The starting design was an 81-residue minibinder against a MazG nucleotide pyrophosphohydrolase domain-containing protein from Gammaproteobacteria.

Target: MSTPKPIQWYNLLPHPEHLAKMATEDVDAAARTAECKADTICFGIAAIGNLLANTADAGELSDSTARDLGWLLESLGQLTANLTDVQRATKSEMRSRKEKALQADTSEG

Starting design: MIEEIMERAERFIEKFIKRVEDHLDHHHDDDDDDDDVEVVLYALKKLKKYLKKLKKKKGVTSSEVLKAVSKFLTIILFFPV

Predicted complex (target, then binder):
């Protein structure tokens, strides 16, 4: 709430330090959401590439549309980098929980 | 190629609509956040309808589809669900 806002989505994606405190089902949900968004962006980049080329070939690509696409692609690249971090962090957290659960089982049995 | 892009875009939009609807079902008690999420849901459904119109249109242009895909990705970018 009180911190300066470096990036809008930063507050909406789980911070790695908070993953250890989250319920396992919430960690899994975060991983699936990040995966879904990343898959959607991969599709979108391929689609934009094709549509951009065809729109330019048709003589229908305005300067303002090209500029807006440039800003969009920059933002999507930044988001994708953070989605990759989220996927890696959630995977690492789930692995850590499995290892701790296994150690607890051997200690009790 | 344009037809395939429109089909895939619609499927991704439908998947994202379902995720937003599931989010609303799990967060009934957060009134302030629900308004922003409701705006996202409305925008996604409106975009899906627009894509359905484009799929039925003869002579759909790549420029029209580019606008729709760009709007979809803008929605993905600005909303966390």
């Amino acid at each position: 709430m009180s911190t300066p806002k470096p990036i809008q989505w930063y507050n909406l994606l789980p911070h790695p330090e908070h993953l250890a405190k989250m319920a396992t089902e919430d960690v899994d949900a975060a991983a699936r959401t990040a995966e879904c968004k990343a898959d959607t962006i991969c599709f979108g980049i391929a689609a934009i590439g094709n549509l951009l080329a065809n729109t330019a070939d048709a003589g229908e690509l305005s300067d303002s549309t090209a500029r807006d696409l440039g800003w969009l692609l920059e933002s999507l690249g930044q988001l994708t980098a953070n989605l990759t971090d989220v996927q890696r962090a959630t995977k690492s957290e789930m692995r850590s929980r499995k290892e701790k659960a296994l150690q607890a089982d051997t200690s009790e049995g | 190629m344009i037809e395939e892009i429109m089909e895939r875009a619609e499927r991704f939009i439908e998947k994202f609509i379902k995720r937003v609807e599931d989010h609303l079902d799990h967060h009934h008690d957060d009134d302030d956040d629900d308004d922003d999420v409701e705006v996202v849901l409305y925008a996604l459904k409106k975009l899906k309808k627009y894509l359905k119109k484009l799929k039925k249109k003869k002579g759909v242009t790549s420029s029209e589809v580019l606008k729709a895909v760009s709007k979809f990705l803008t929605i993905i970018l600005f909303f966390p669900v």

The binder's first helix lay along the target helix running from R32 to L51. Its third helix set hydrophobic side chains against target T40, G44, I48, L51 and L69 to L79, and its tail reached target K37 and L12. All structures and outcomes here are computational predictions, with no measured affinities behind them.

Each trial was compared with the template, the best design up to that point, which stayed in place unless a replacement is noted. Numbered residue names belong to the target unless marked as the binder's.

## Trial 1

The mutations were F to R at position 12, S to N at 63, F to V at 72 and L to I at 73. The old residues had touched D39, T40 and F43 (position 12), T55 (63), T40 (72), and G44, I48, L72 and L76 (73). The variant ranked worse. Arginine hydrogen-bonded to the D39 backbone and asparagine kept hold of T55, but valine lost T40 and isoleucine lost L72 and L76. Thinner hydrophobic packing was a plausible cause.

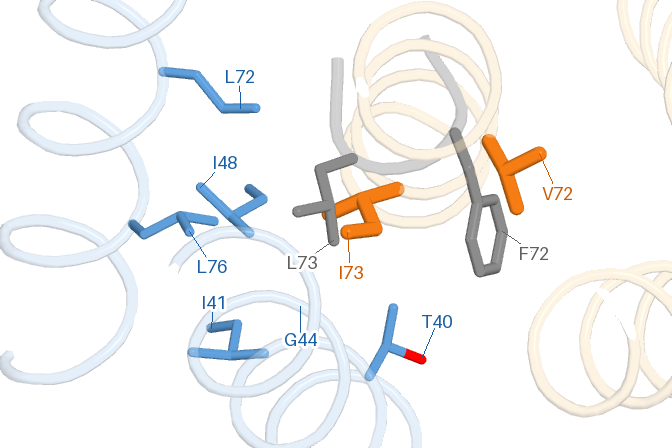
L to I at 73 and F to V at 72 near target T40, G44, I48 and L72, with old side chains gray, new ones orange and target residues blue. Here and below, any dashes link polar atoms that lie close in one sampled model; only those that persist from model to model count as bonds in the text.

## Trial 2

This trial combined R to D at position 8, F to L at 12, F to V at 16 and F to Q at 79. The first three had covered the stretch from C36 to F43, while the backbone at 79 bonded to K37. The set was predicted to be severely damaging, and no reliable complex emerged. Shrinking neighboring aromatics may have uncovered too much of the target helix.

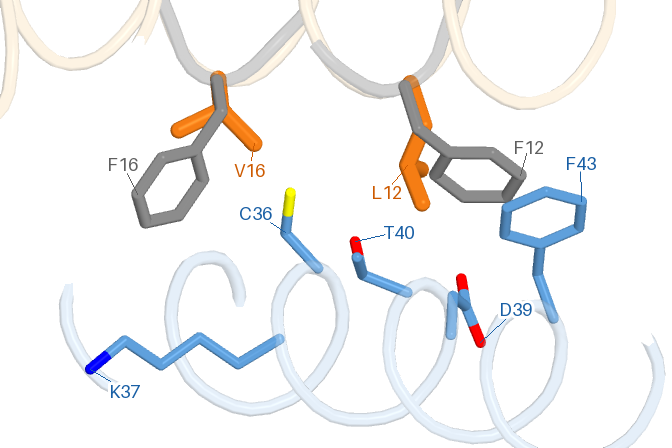
F to L at 12 and F to V at 16, overlaid on the template's pose near target C36, T40 and F43.

## Trial 3

L to W at position 73 replaced a leucine nestled among G44, I48, L72 and L76. This mutation alone was predicted to destabilize the complex greatly, leaving no dependable pose. Glycine leaves a hollow on a helix surface, but this one was probably too tight for an indole ring.

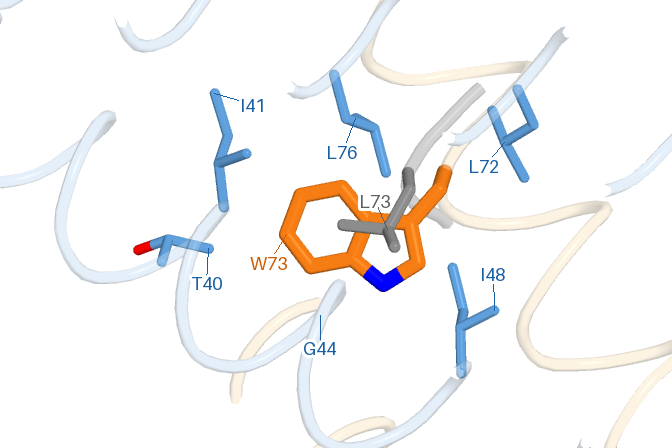
L to W at 73 among target G44, I48, L72 and L76.

## Trial 4

The mutations were R to K at position 8, R to M at 19, T to I at 61 and L to E at 77. Binder R8 had rested on F43, and binder R19 had lain on C36 and bonded to T33, close to the like-charged R32. Position 61 had grazed E60, and 77 had packed against S75, L76 and L79. The variant underperformed badly in silico and could not be placed with confidence. A carboxylate among leucines was one likely culprit.

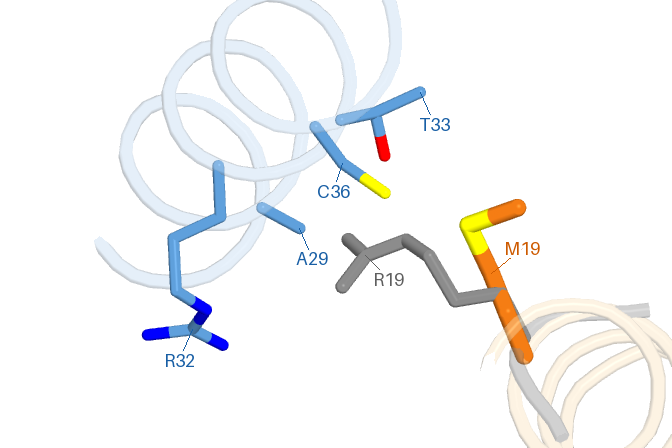
R to M at 19, overlaid on the template's pose near target R32, T33 and C36.

## Trial 5

F to Y at position 16 came with F to S at 72. The former ring had lain on C36 and K37, the latter on T40. Together they were predicted to be very harmful. With no trustworthy pose, the cause stayed open, though serine would have removed a sizeable nonpolar surface.

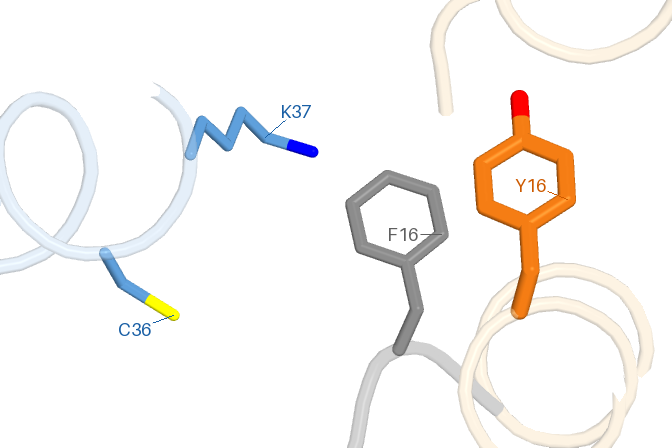
F to Y at 16 beside target C36 and K37.

## Trial 6

F to Y at position 16, by C36 and K37, was now paired with A to I at 9, which faced F43. The pair was predicted to be tolerated, ranking about level with the template. Isoleucine stayed on F43, while tyrosine kept the old contacts, reached T40 and bonded to the K37 backbone. This suggested that serine at 72 had been the problem in trial 5.

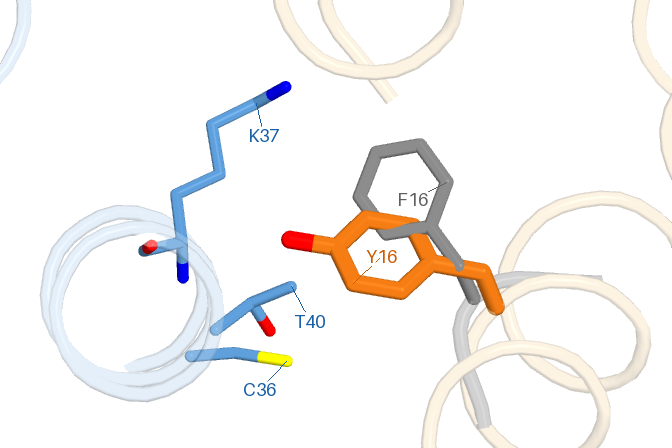
F to Y at 16 with target C36, K37 and T40.

## Trial 7

R to Y at position 8 and A to L at 9 altered residues on F43. F to H at 72 and I to W at 76 altered residues on T40, the latter also touching K37. The variant ranked far worse, without a credible binding mode. Added bulk may have crowded the interface, but no single mutation could be blamed.

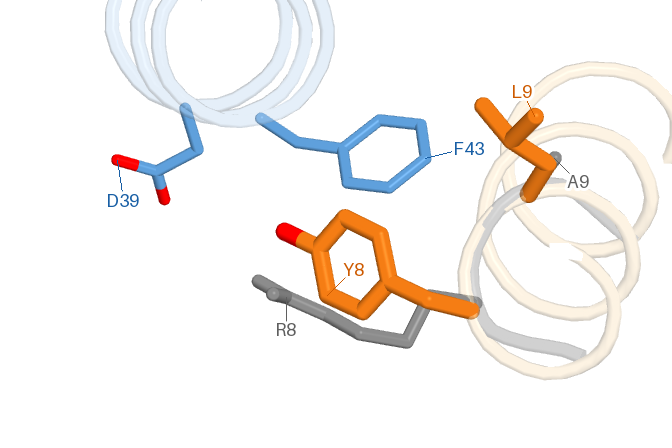
R to Y at 8 and A to L at 9, overlaid on the template's pose near target D39 and F43.

## Trial 8

R to F at position 8, which touched F43, accompanied P to R at 80, which touched L12. The predicted effect was strongly damaging, and the binder's placement became uncertain. Losing proline could have loosened the tail, although position 8 might equally have been responsible.

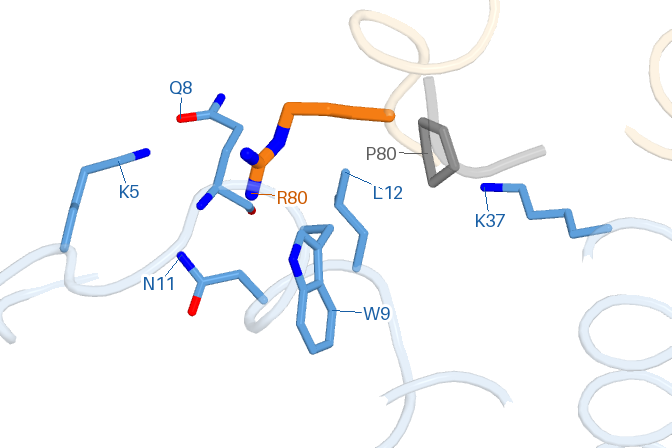
P to R at 80, overlaid on the template's pose near target W9, L12 and K37.

## Trial 9

L to M at position 77 changed the residue against S75, L76 and L79. It was predicted to be harmless, with no clear gain. Methionine kept those partners and reached L72, which binder L73 gave up, so the packing seemed merely redistributed.

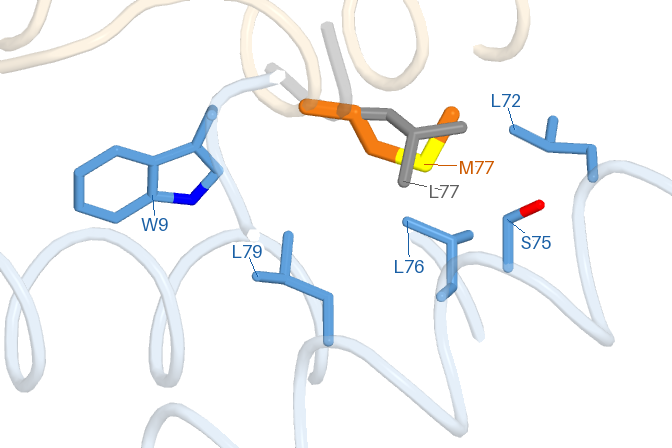
L to M at 77 with target L72, S75, L76 and L79.

## Trial 10

F to W at position 16 enlarged the ring on C36 and K37. The variant outperformed the template in silico and replaced it. Tryptophan retained both contacts and hydrogen-bonded to T40. Its broad ring and NH donor appeared to suit this partly polar patch, though tyrosine had also gained a hydrogen bond in trial 6 without evident benefit.

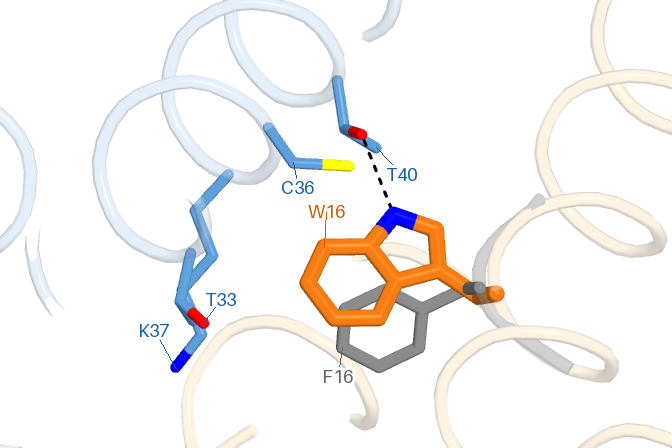
F to W at 16 with target T33, C36, K37 and T40.

## Trial 11

F to Y at position 79 modified a tail residue whose backbone bonded to K37. The ranking was essentially unchanged. The bond persisted and tyrosine met T33, suggesting that the main chain mattered more here than the side chain.

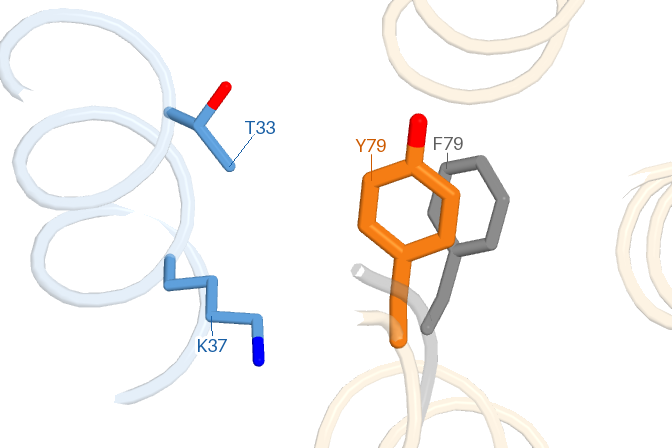
F to Y at 79 near target T33 and K37.

## Trial 12

S to L at position 63 came with V to F at 81. Serine had bonded to T55 through its backbone, and valine had only brushed T33. The pair was predicted to be advantageous and entered the template. Leucine kept the bond and added packing against T55, whereas phenylalanine only skimmed T33 and K37. The extra packing may have helped, but neither mutation was tested alone.

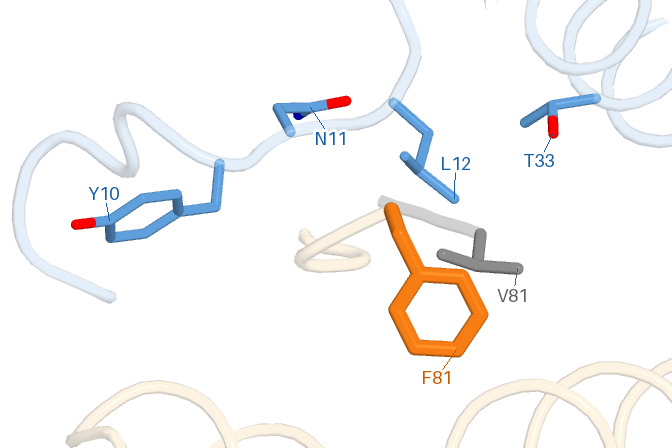
V to F at 81 near target L12 and T33.

## Trial 13

The mutations were I to A at position 5, K to N at 67, F to L at 78 and F to L at 81. Binder I5 had packed against A47, N50 and L51, and position 78 against M1. Position 67 had been in slight contact with T65, and 81 with T33 and K37. The variant ranked much worse. Leucine at 81 settled among L13, P14, A34 and V86, but alanine lost the isoleucine's packing, position 78 came away from the target, and binder V69 left L51. Uncovering L51 plausibly outweighed the gain at the tail.

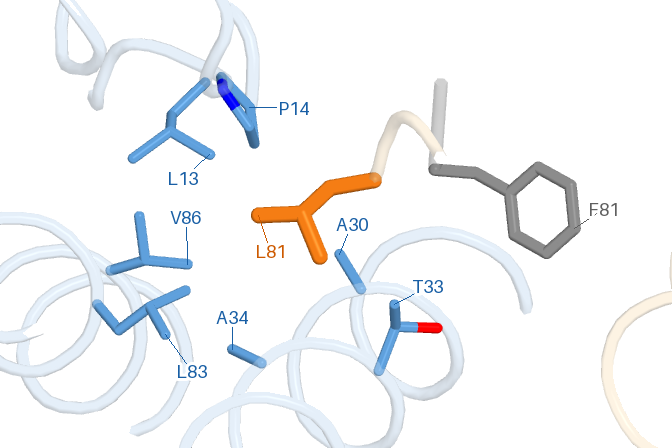
F to L at 81 near target L13, P14, A34 and V86, with the old binder overlaid on the new pose.

## Trial 14

This trial made F to H at position 12, H to R at 26, S to A at 70 and F to V at 79. Binder F12 had covered D39, T40 and F43, while position 26 had no lasting partner. Position 70 had grazed L69 and L72, and 79 had grazed K37. The set was predicted to stabilize the complex and became the template.

Histidine packed on T40 and F43 and hydrogen-bonded to T40. Arginine lay against E25 and formed a salt bridge with D26, which also bonded to binder H27. Valine's backbone bonded to K37, and alanine changed little. Binder F81 now sat in a pocket including L12, L13, P14, A34, L83 and V86. Better polar pairing and the seated tail could both have contributed.

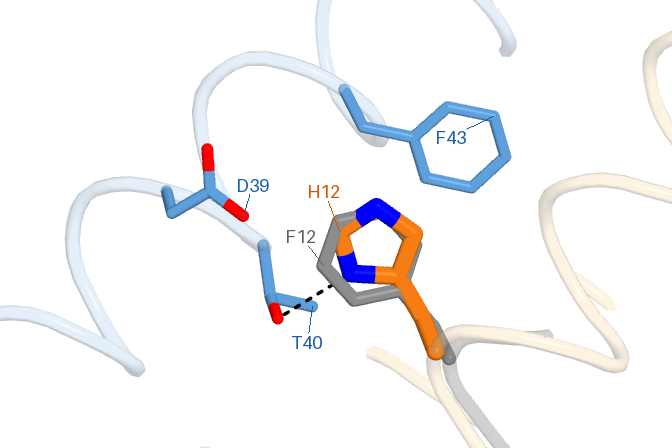
F to H at 12 with target D39, T40 and F43.

## Trial 15

L to F at position 63 replaced a residue that packed on T55 and bonded to it through the backbone. The mutation was predicted to be harmful. The ring kept T55 and reached E60, but the binder's first helix lost packing on E25, R32 and T33. The larger side chain may have shifted the whole binder slightly.

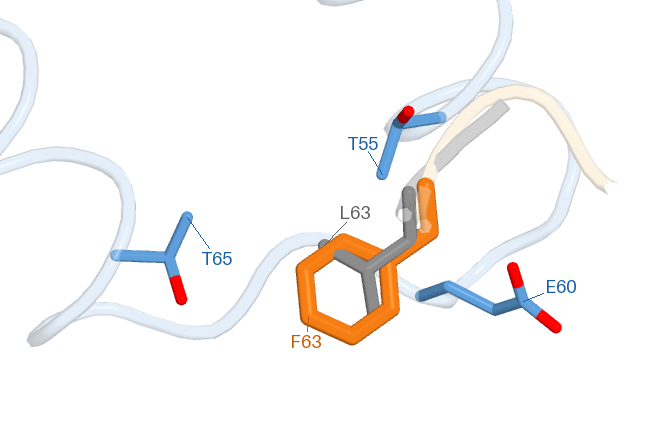
L to F at 63 near target T55, E60 and T65.

## Trial 16

The mutations were L to A at position 63, L to Q at 73, L to R at 77 and F to D at 81. These residues had packed, respectively, on T55, the hollow at G44, the patch of W9, L76 and L79, and the L13 pocket. The variant underperformed heavily in silico, with no convincing pose. Polar and charged groups were probably too costly to bury at these greasy sites.

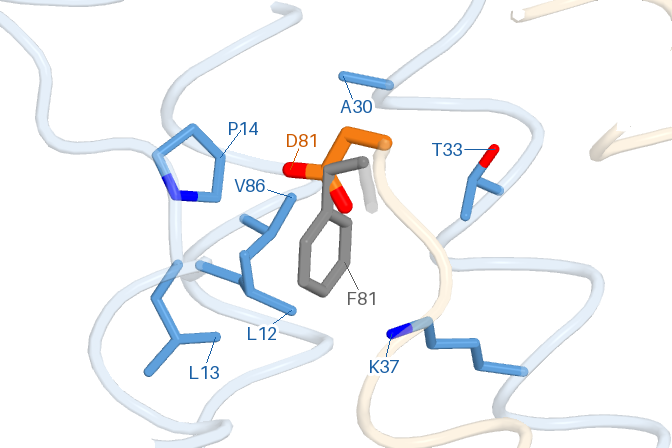
F to D at 81, overlaid on the template's pose near target L12, L13, P14 and V86.

## Trial 17

R to L at position 8, on F43, was combined with V to P at 69, on L51. The pair was predicted to be highly destabilizing, and no reliable arrangement was found. Proline lacks a backbone NH and may have disrupted the binder's third helix, though its effect was not isolated.

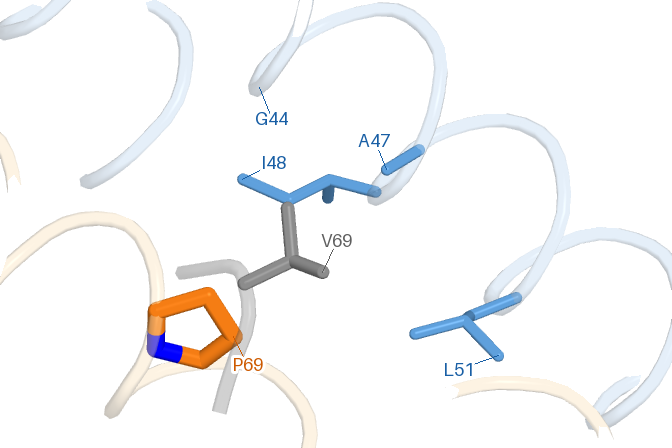
V to P at 69 near target G44, A47, I48 and L51.

## Trial 18

The mutations were W to E at position 16, R to Q at 19, S to D at 62 and F to M at 81. Positions 16 and 19 had covered R32 to K37 and bonded to T40 and T33, serine had bonded to T55, and phenylalanine had filled the L13 pocket. The variant ranked worse. Glutamate formed a salt bridge with K37, glutamine kept only C36, aspartate bonded to N54 instead, and methionine occupied less of the pocket. The binder's links to D26 also vanished. The new polar pairs apparently could not repay these losses.

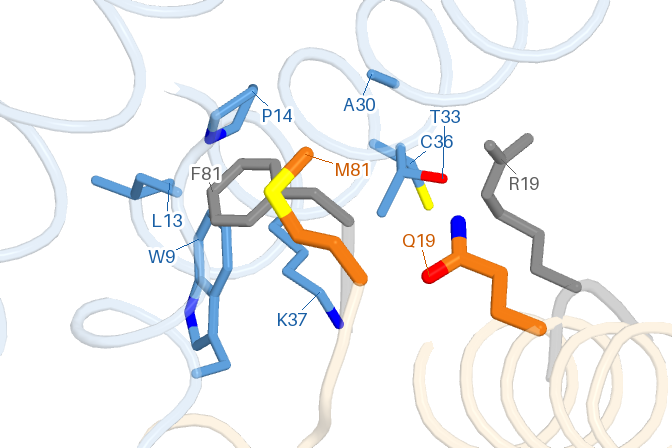
F to M at 81 and R to Q at 19 near target L13, P14, T33 and C36.

## Trial 19

F to Y at position 81 added a hydroxyl to the ring enclosed by L13, P14, A34, V86 and their neighbors. This was predicted to be damaging. Tyrosine left the pocket, keeping only packing on T33 and a backbone bond to K37. The largely nonpolar site probably had neither room nor a partner for the hydroxyl.

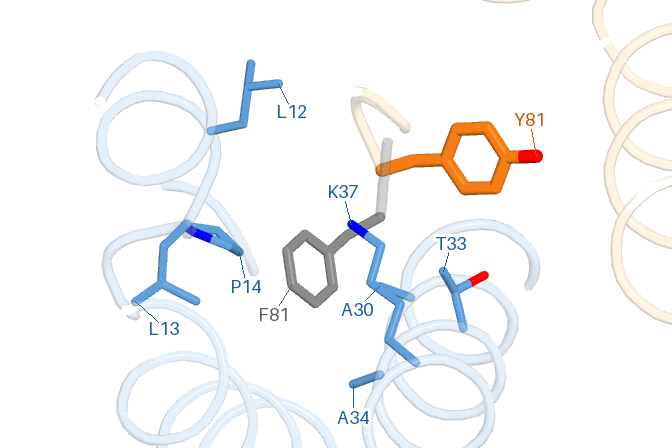
F to Y at 81 near target L13, P14, T33 and A34.

## Overall result and target preferences

The best design came from trial 14 and ranked far better than the start, with a confidently predicted interface. It carried binder H12, W16, R26, L63, A70, V79 and F81.

Final design: MIEEIMERAERHIEKWIKRVEDHLDRHHDDDDDDDDVEVVLYALKKLKKYLKKLKKKKGVTSLEVLKAVAKFLTIILFVPF

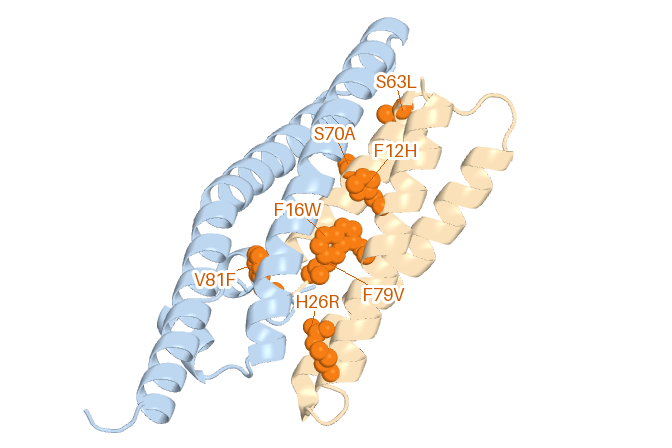
The whole final complex, with the target pale blue, the binder pale orange and side chains that differ from the start as orange spheres.

The predictions favored a hydrophobic core, with binder I5, V65, L66 and V69 around target L51, leucine at 73 over target G44, and leucine or methionine at 77. Binder F72 on target T40 and binder R8 on target F43 seemed worth keeping, although both were only ever changed alongside other residues.

Along the target's more polar stretch, the clearest preference was tryptophan at 16, bonded to T40. Histidine at 12, arginine at 19 and arginine at 26, facing target D26, fitted the same pattern with less direct support. At the ends of the interface, the predictions favored serine at 62 and leucine at 63 against target T55, a tail backbone bonded to target K37, and phenylalanine at 81 in the target's L13 pocket.

They disfavored tryptophan at 73, phenylalanine at 63 and tyrosine at 81. Combined mutations also argued against charges in the hydrophobic patches, proline within the third helix, and small residues in place of the large packing side chains.